Mutating an antibody Fv against a PRC-barrel domain protein

The target was a PRC-barrel domain-containing protein from Halobacteriales: MVAQFTDRHLGKRVVDHNGVEVGTVDDVRNGDLYVKVGPDADSETLSELHWDGTVNKEVHRLPDQYVSDITDTTVRITI

The starting binder was an antibody Fv with these variable domains: VH: QVQLQQSGDDLVKPGASVKLSCKASGYTFTKYAIDWIKQRPGQGLEWIGRIDPYDGYTYYNEIFKGKATLTVDISSSTAYIQLSSLSSEDSAVYFCARLGYGIYGLAYWGQGTSVTVSS VL: DIQMTQSPASLSASVGETVTITCRTSGDIGILLAWYQQKQGKSPQLLVYNANKLVDGVPSRFSGSGSVTQYTLKISSLQPEDFGNYYCQHFKKNPTTFGGGTKVEIK

Structure prediction before any mutation:
């Protein structure tokens, strides 16, 4: 499993396995992707990612365990 | 307003290939994935796969790998399924479908295309 | 893969009766389940999404319930237009498969 990501992924869509956009890659820090949640993100997906906590944040770290593939345009997640 | 209009029914010979179309309208084609579903006469629904029109990315049910190939043409807002090496087991109605906005459920379905494989 | 077991395979009931169709899953799918009705020769129509939410325009005699691994579609006060086939589908992970279907016949 790729443990370190680079800033070449900035701006890519983040899409769940049903084809629903969750957000976009907003930052890459210490090899981790950080995602700005989009308006179409599903609440069940946010809950599984632990992005629905009590802290009001627009940008969240995407754990690499959820990344199933990355294309030229898109980061795909398993949930 | 959302519509998925599928191509007309086909009668084909064993061993041939066929390509079916699903033309989308009433929404931004690249924003939603298109699912393909097979239904043999008198049988249930089988999920074939899903294509993301944004970049052409595909997910396949393992049992359809090598049988079905999903593609899109963004300029015409059309999704395609190509079925290869046709046999009698491929005789079925093929549907395209799309999720409803913000829900887990295929809210929009094409009318289906019947493929009949006969010798 | 998530296995979907739908029961019964068929049932026959009189107008006005209440029937229940069950979908059981091999793993936890949360609320990621839909129910469809399919009339002979037609495309499936979504009835219930997110396990228990009724699509606008679907009669209130239809209801979905359940969670985790067991889900039900209940049809109260069956009407003649309710006969047909019913399918569940999960959306937890690919392949997003369907249940085997339930044929509902009205006496």
């Amino acid at each position: 499993m790729v443990a370190q990501f680079t800033d070449r992924h900035l701006g890519k869509r983040v899409v769940d396995h049903n084809g629903v956009e969750v957000g976009t890659v907003d930052d890459v820090r210490n090899g981790d992707l950080y995602v700005k949640v989009g308006p179409d993100a599903d609440s069940e997906t946010l809950s599984e990612l632990h992005w629905d906590g009590t802290v009001n944040k627009e940008v969240h770290r995407l754990p690499d365990q959820y990344v199933s593939d990355i294309t030229d345009t898109t980061v795909r997640i398993t949930i | 307003q959302v519509q998925l209009q599928q191509s007309g029914d086909d009668l084909v010979k064993p061993g041939a290939s066929v390509k079916l179309s699903c033309k989308a309208s009433g929404y931004t084609f690249t924003k939603y994935a298109i699912d393909w579903i097979k239904q043999r006469p008198g049988q249930g629904l089988e999920w074939i796969g899903r294509i993301d029109p944004y970049d052409g990315y595909t997910y396949y049910n393992e049992i359809f790998k090598g049988k079905a190939t999903l593609t899109v043409d963004i300029s015409s807002s059309t999704a395609y399924i190509q079925l290869s090496s046709l046999s009698s087991e491929d005789s079925a109605v093929y549907f395209c479908a799309r999720l409803g906005y913000g829900i887990y459920g295929l809210a929009y379905w094409g009318q289906g295309t019947s493929v009949t494989v006969s010798s | 893969d998530i296995q979907m077991t739908q029961s019964p395979a068929s049932l026959s009931a009189s107008v006005g009766e209440t029937v229940t169709i069950t979908c059981r899953t091999s793993g936890d799918i949360g609320i990621l389940l839909a129910w469809y009705q399919q009339k002979q020769g037609k495309s499936p129509q979504l009835l219930v999404y997110n396990a228990n939410k009724l699509v606008d325009g679907v009669p209130s005699r239809f209801s979905g319930s359940g969670s985790v691994t067991q889900y039900t579609l209940k049809i109260s006060s069956l009407q003649p237009e309710d006969f047909g086939n019913y399918y569940c589908q999960h959306f937890k992970k690919n392949p997003t498969t369907f249940g085997g279907g339930t044929k509902v016949e009205i006496k």

Binder residues carry HC or LC for the heavy or light chain, and residues without a prefix belong to the target. Numbering runs sequentially along each chain and follows no antibody scheme. Every structure and every effect on binding described here came from computation, not from experiment.

The site had three parts. An acidic stretch including Asp40, Asp42, Glu44 and Glu48 faced CDR-H1, CDR-H3 and the light chain. A loop bearing His17 and Asn18 was held by CDR-L3 and HC Arg50. A surface made mostly of strands, with Arg13, Asp69, Thr71, Thr73, Thr74 and Arg76, lay against CDR-H2. Each trial was made from the working design, the best so far, and compared with it.

In the first trial, HC Y104K was predicted to strengthen binding. The CDR-H3 tyrosine had rested against Asn18 and Asp42 and hydrogen-bonded to Asp42 and Thr45. Lysine kept the Asp42 packing and the Thr45 bond and added a salt bridge to Asp16. Nearby, Asn18 gained contact with HC Leu99 but lost its hydrogen bonds to HC Arg50 and LC Phe91. A flexible, positive side chain plausibly fitted this acidic spot better than a bulky ring, although the gain could have come from removing the ring as much as from adding the charge. The mutation entered the working design.

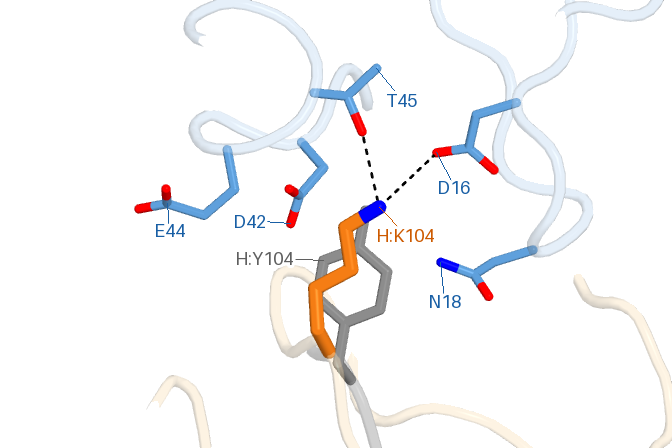
HC Y104K is shown with the old side chain in gray, the new one in orange, and target residues Asp16, Asn18, Asp42, Glu44 and Thr45 in blue. Only one of the repeated predictions is pictured each time, with dashes for its possible hydrogen bonds; the description keeps to bonds found in a majority of the models.

With LC F91Y, modelled engagement with the target faded. This CDR-L3 residue bonded to His17 through its backbone both before and after, so the added hydroxyl brought no new target contact. LC Asn94 stopped packing against His17, while HC Lys104 settled against Asn18. These small shifts did not clearly explain the loss, and phenylalanine stayed.

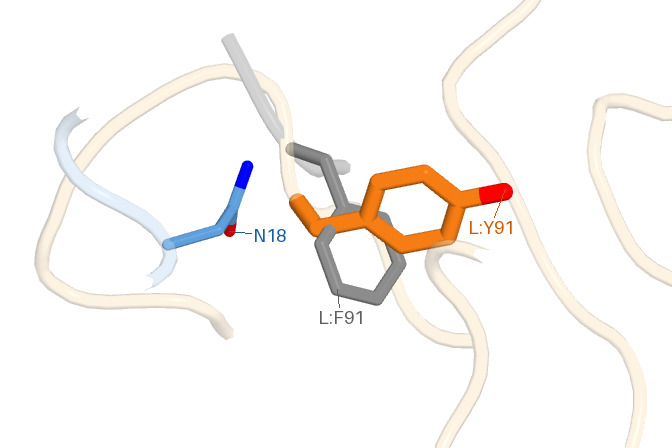
LC F91Y is shown beside target Asn18.

The computed verdict on HC K104E/LC K93N was that binding worsened. Glutamate gave up the Asp16 salt bridge and the Thr45 hydrogen bond, and it placed a negative charge close to Asp16 and Asp42. LC position 93 only grazed His17 with either side chain. Repulsion was the likelier cause, but neither mutation was tested alone. Both were dropped.

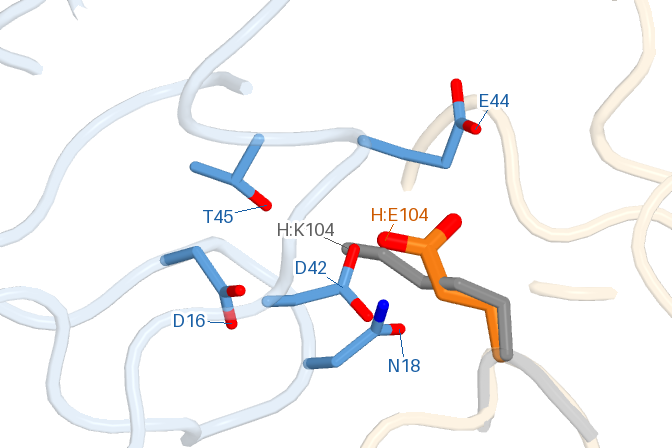
HC K104E is shown among target Asp16, Asn18, Asp42, Glu44 and Thr45.

For predicted binding, HC K104Y/LC K93S was harmful. The restored tyrosine hydrogen-bonded to Asp42 and Thr45, but the Asp16 salt bridge was gone. LC Ser93 made a backbone hydrogen bond to His17, Asn18 traded HC Leu99 for LC Phe91, and HC Asp55 gained a bond to Thr71. Extra hydrogen bonds therefore did not guarantee a better design. The result agreed with the first trial, though the serine may have contributed, and the pair was set aside.

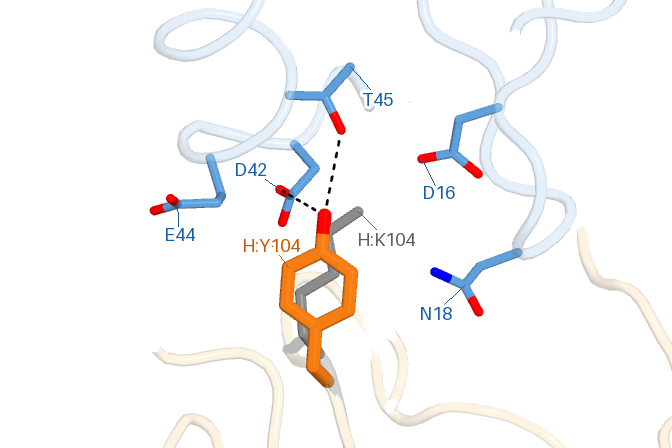
HC K104Y is shown with target Asp16, Asn18, Asp42, Glu44 and Thr45.

Modelling placed HC G102H/LC T96S above the working design. The CDR-H3 glycine had only brushed Asp42, whereas histidine supplied a ring that lay against Asp40. In CDR-L3, serine lost the threonine's faint contacts with His17 and Asn18. HC Arg50 also regained its hydrogen bond to Asn18, and the LC Lys93 backbone bonded to His17. A polar ring filling space beside the acidic loop was a reasonable explanation, but the credit could not be divided between the mutations. Both were carried forward.

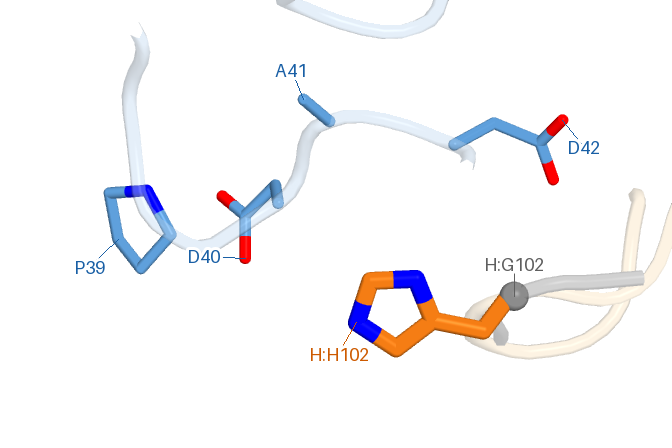
HC G102H is shown next to target Pro39, Asp40, Ala41 and Asp42.

The LC N50I variant was predicted to bind better. Asparagine in CDR-L2 had hardly reached Glu44, on a target helix. Isoleucine packed against that residue, and HC Lys104 now did too. Glutamate has a nonpolar stem beneath its charged tip, which may be why a hydrophobic neighbor suited it. The mutation joined the working design.

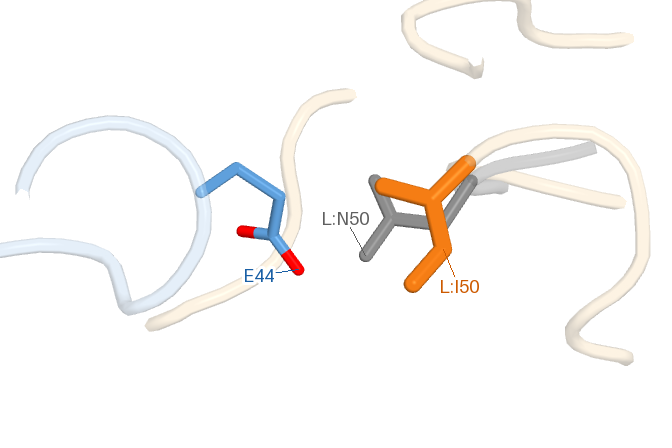
LC N50I is shown with target Glu44.

HC Y57L was predicted to weaken binding greatly. The CDR-H2 tyrosine had lain across Asp69, Thr71 and Arg76 and hydrogen-bonded to Asp69. With leucine, the complex could not be modelled reliably, so there were no new contacts to read. Leucine lacks both the flat ring and the hydroxyl, and either could have mattered. Tyrosine was retained.

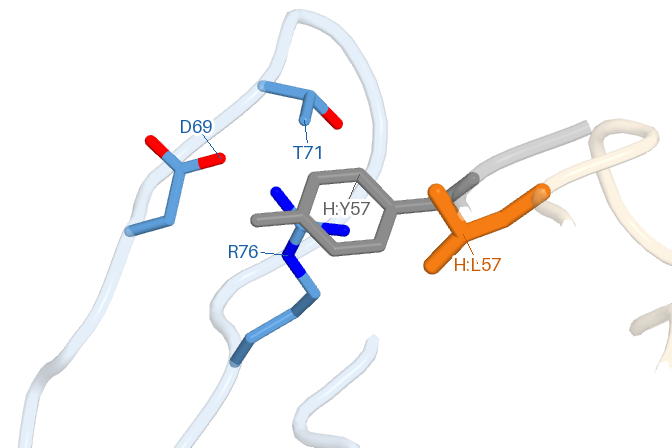
HC Y57L is shown with target Asp69, Thr71 and Arg76.

With LC L32V/LC F91Y, expected engagement fell sharply. The CDR-L1 leucine had leaned on Glu44, but the shorter valine made no lasting contact. LC Tyr91 kept the backbone bond to His17 and packed against Asn18, while HC Lys104 lost a salt bridge to Asp42 that the working design had by then acquired. LC F91Y had already been unfavorable alone in an earlier design. Lost packing at Glu44 may have deepened the damage, but the valine was not isolated. Neither mutation was kept.

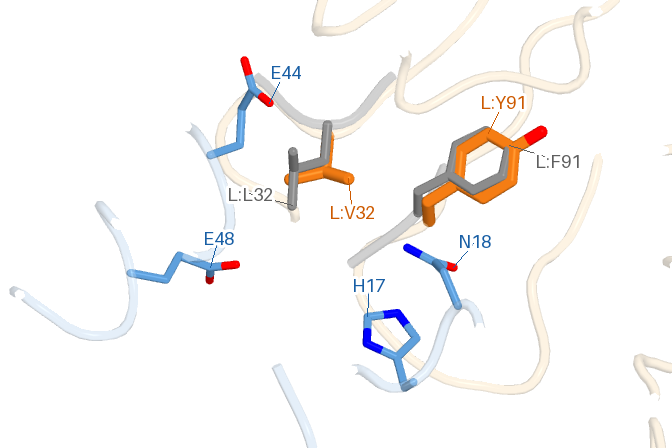
LC L32V/LC F91Y is shown with target His17, Asn18, Glu44 and Glu48.

The computed verdict on HC K104V was that binding held about steady. Lysine had formed salt bridges to Asp16 and Asp42, packed against Asp42 and Glu44, and hydrogen-bonded to Thr45. Valine kept only the Asp42 packing, so the contacts did not explain the tie. One possibility is that the salt bridges earned little more than the cost of stripping water from the charges. A positive charge was evidently not required here, though lysine remained in the working design.

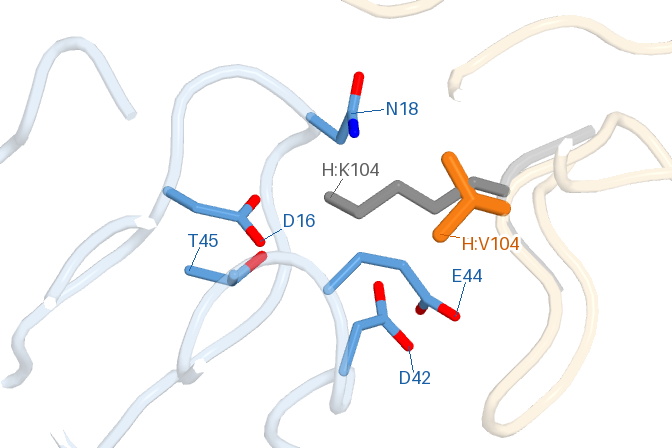
HC K104V is shown among target Asp16, Asn18, Asp42, Glu44 and Thr45.

HC Y59E was detrimental to modelled binding. This CDR-H2 tyrosine had hydrogen-bonded to Arg76. Although glutamate can pair with arginine, it found no stable partner on the target, perhaps because it was too short. The bond from HC Arg50 to Asn18 also disappeared, and HC Lys104 exchanged its Glu44 packing for a bond to Asn18. The mutation was discarded.

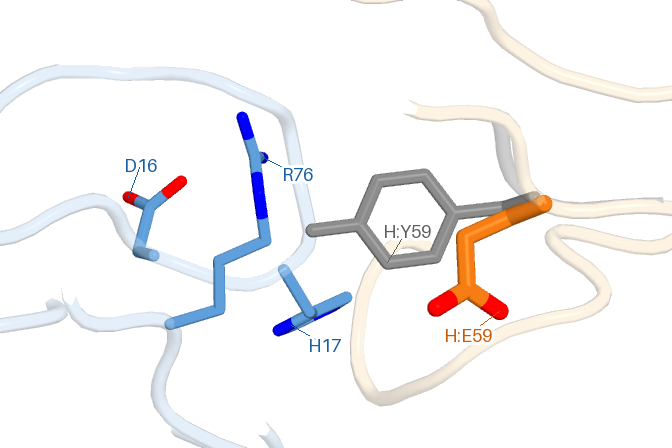
HC Y59E is shown near target Asp16, His17 and Arg76.

The calculation put HC K31R roughly level with the working design. Lysine and arginine each formed a salt bridge from CDR-H1 to Asp40, suggesting that either positive group could serve. Lysine was left in place.

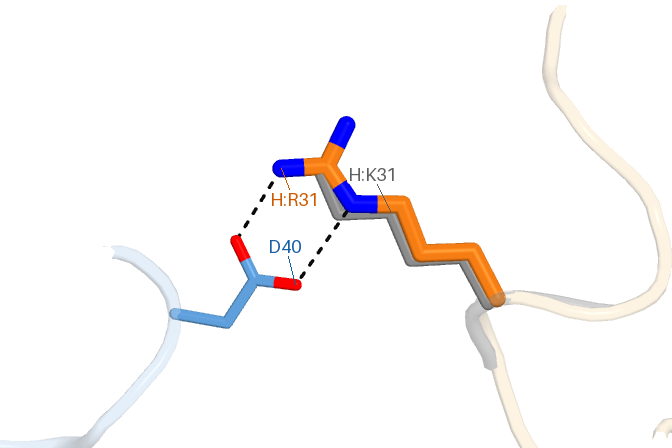
HC K31R is shown beside target Asp40.

The HC K104Y variant, this time with no accompanying mutation, was predicted to bind far worse. Tyrosine preserved the packing against Asp42 and Glu44 and the bond to Thr45, and LC Phe91 gained contact with Asn18, but the salt bridges to Asp16 and Asp42 were lost. Valine had lost those bridges without penalty, so their absence could not be the whole reason. More likely, the large ring fitted poorly in this part of the interface. Lysine stayed.

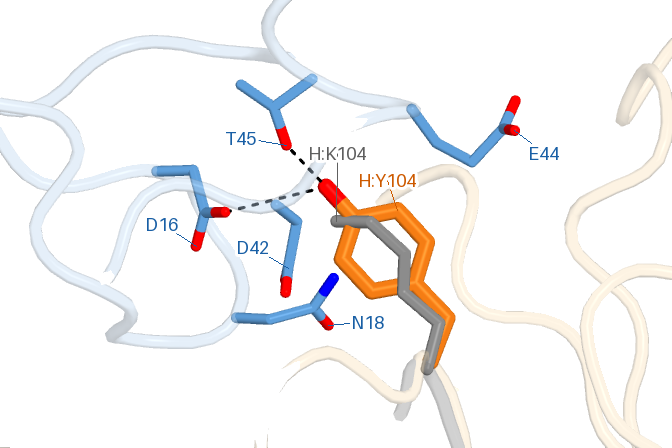
HC K104Y is shown amid target Asp16, Asn18, Asp42, Glu44 and Thr45.

LC K92G weakened binding in the model. Glycine kept the backbone hydrogen bond to His17 but could not replace the lysine's salt bridge to Glu48. HC Leu99 came away from Asn18 as LC Phe91 moved against it, and HC Lys104 no longer packed against Glu44. The missing charge pair, a more flexible CDR-L3, or both could account for the decline. The mutation was not adopted.

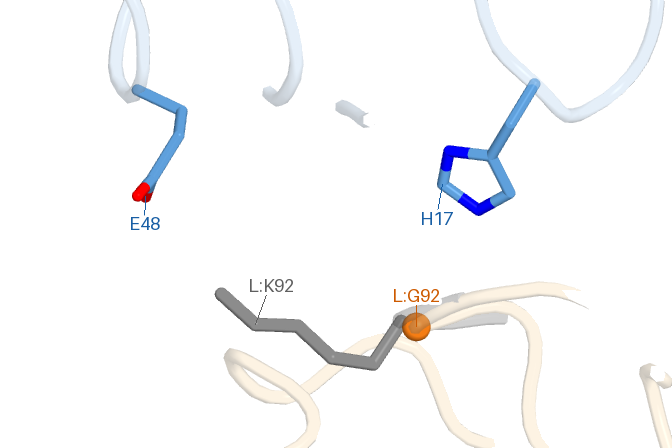
LC K92G is shown with target His17 and Glu48.

With HC D55F, predicted engagement dropped steeply. The CDR-H2 aspartate had hydrogen-bonded to Thr73 and Thr74 and formed a salt bridge with Arg76. The variant had no dependable placement on the target. A bulky, nonpolar side chain can make none of those bonds and probably disrupted this compact polar network. Aspartate was kept.

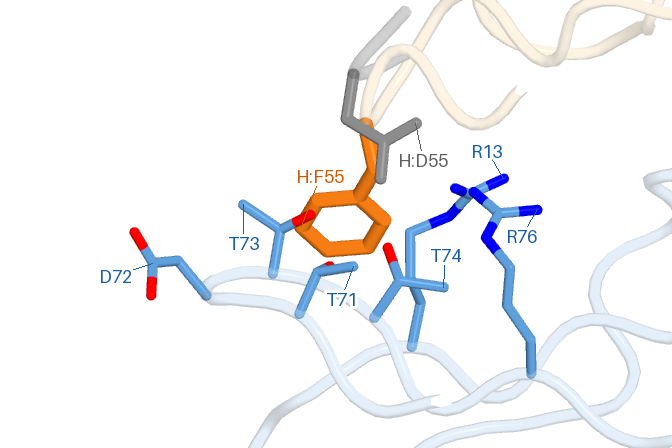
HC D55F, laid onto the earlier design's pose, is shown with target Arg13, Thr71, Asp72, Thr73, Thr74 and Arg76.

The computed verdict on LC I31V was that binding stayed about the same. The CDR-L1 isoleucine had only skimmed Glu44, and valine made no persistent contact, so there was presumably little to lose. The working design was unchanged.

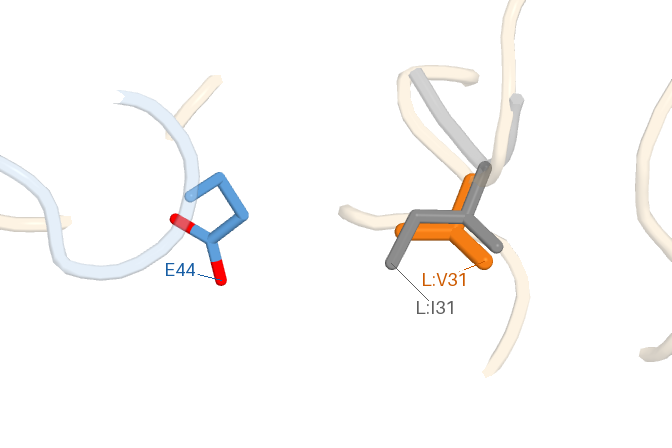
LC I31V is shown near target Glu44.

The best design overall carried HC Y104K/HC G102H/LC N50I/LC T96S: VH: QVQLQQSGDDLVKPGASVKLSCKASGYTFTKYAIDWIKQRPGQGLEWIGRIDPYDGYTYYNEIFKGKATLTVDISSSTAYIQLSSLSSEDSAVYFCARLGYHIKGLAYWGQGTSVTVSS VL: DIQMTQSPASLSASVGETVTITCRTSGDIGILLAWYQQKQGKSPQLLVYIANKLVDGVPSRFSGSGSVTQYTLKISSLQPEDFGNYYCQHFKKNPSTFGGGTKVEIK

It was predicted to bind far better than the starting Fv, and its interface was modelled with confidence. In that model, HC His102 lay against Asp40 and also hydrogen-bonded to Asp42 and the backbone of Pro39.

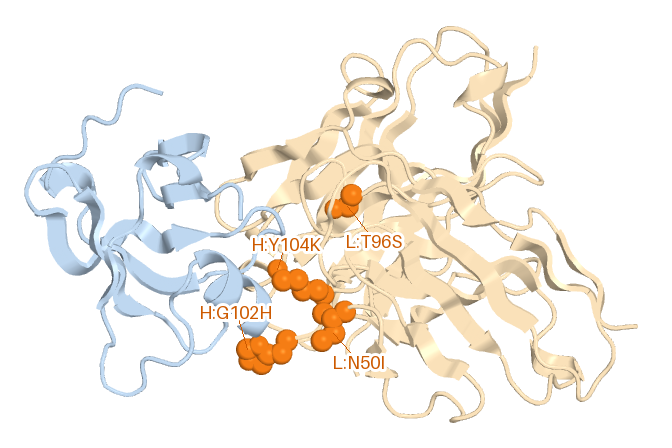
The whole final complex is shown with the target in pale blue, the binder in pale orange, and the side chains that differ from the start as orange spheres.

On the strand surface around Arg76, the predictions favored keeping CDR-H2 intact, with a small acidic residue at HC 55 and tyrosines at HC 57 and 59. Phenylalanine at 55 and leucine at 57 were especially costly, and glutamate at 59 also hurt. HC Asp52 and HC Tyr54 contacted this surface too but were not varied. At the His17 loop, where CDR-L3 bonded largely through its backbone, phenylalanine was preferred to tyrosine at LC 91.

Along the acidic stretch, the predictions favored a mix of charge and packing: lysine or arginine at HC 31 for Asp40, lysine at LC 92 for Glu48, and nonpolar side chains able to reach Glu44 at LC 50 and probably LC 32. Histidine at HC 102 was favored together with serine at LC 96. HC 104 accepted lysine or valine, and the residues to avoid there were tyrosine and, most likely, an acidic side chain facing Asp16 and Asp42.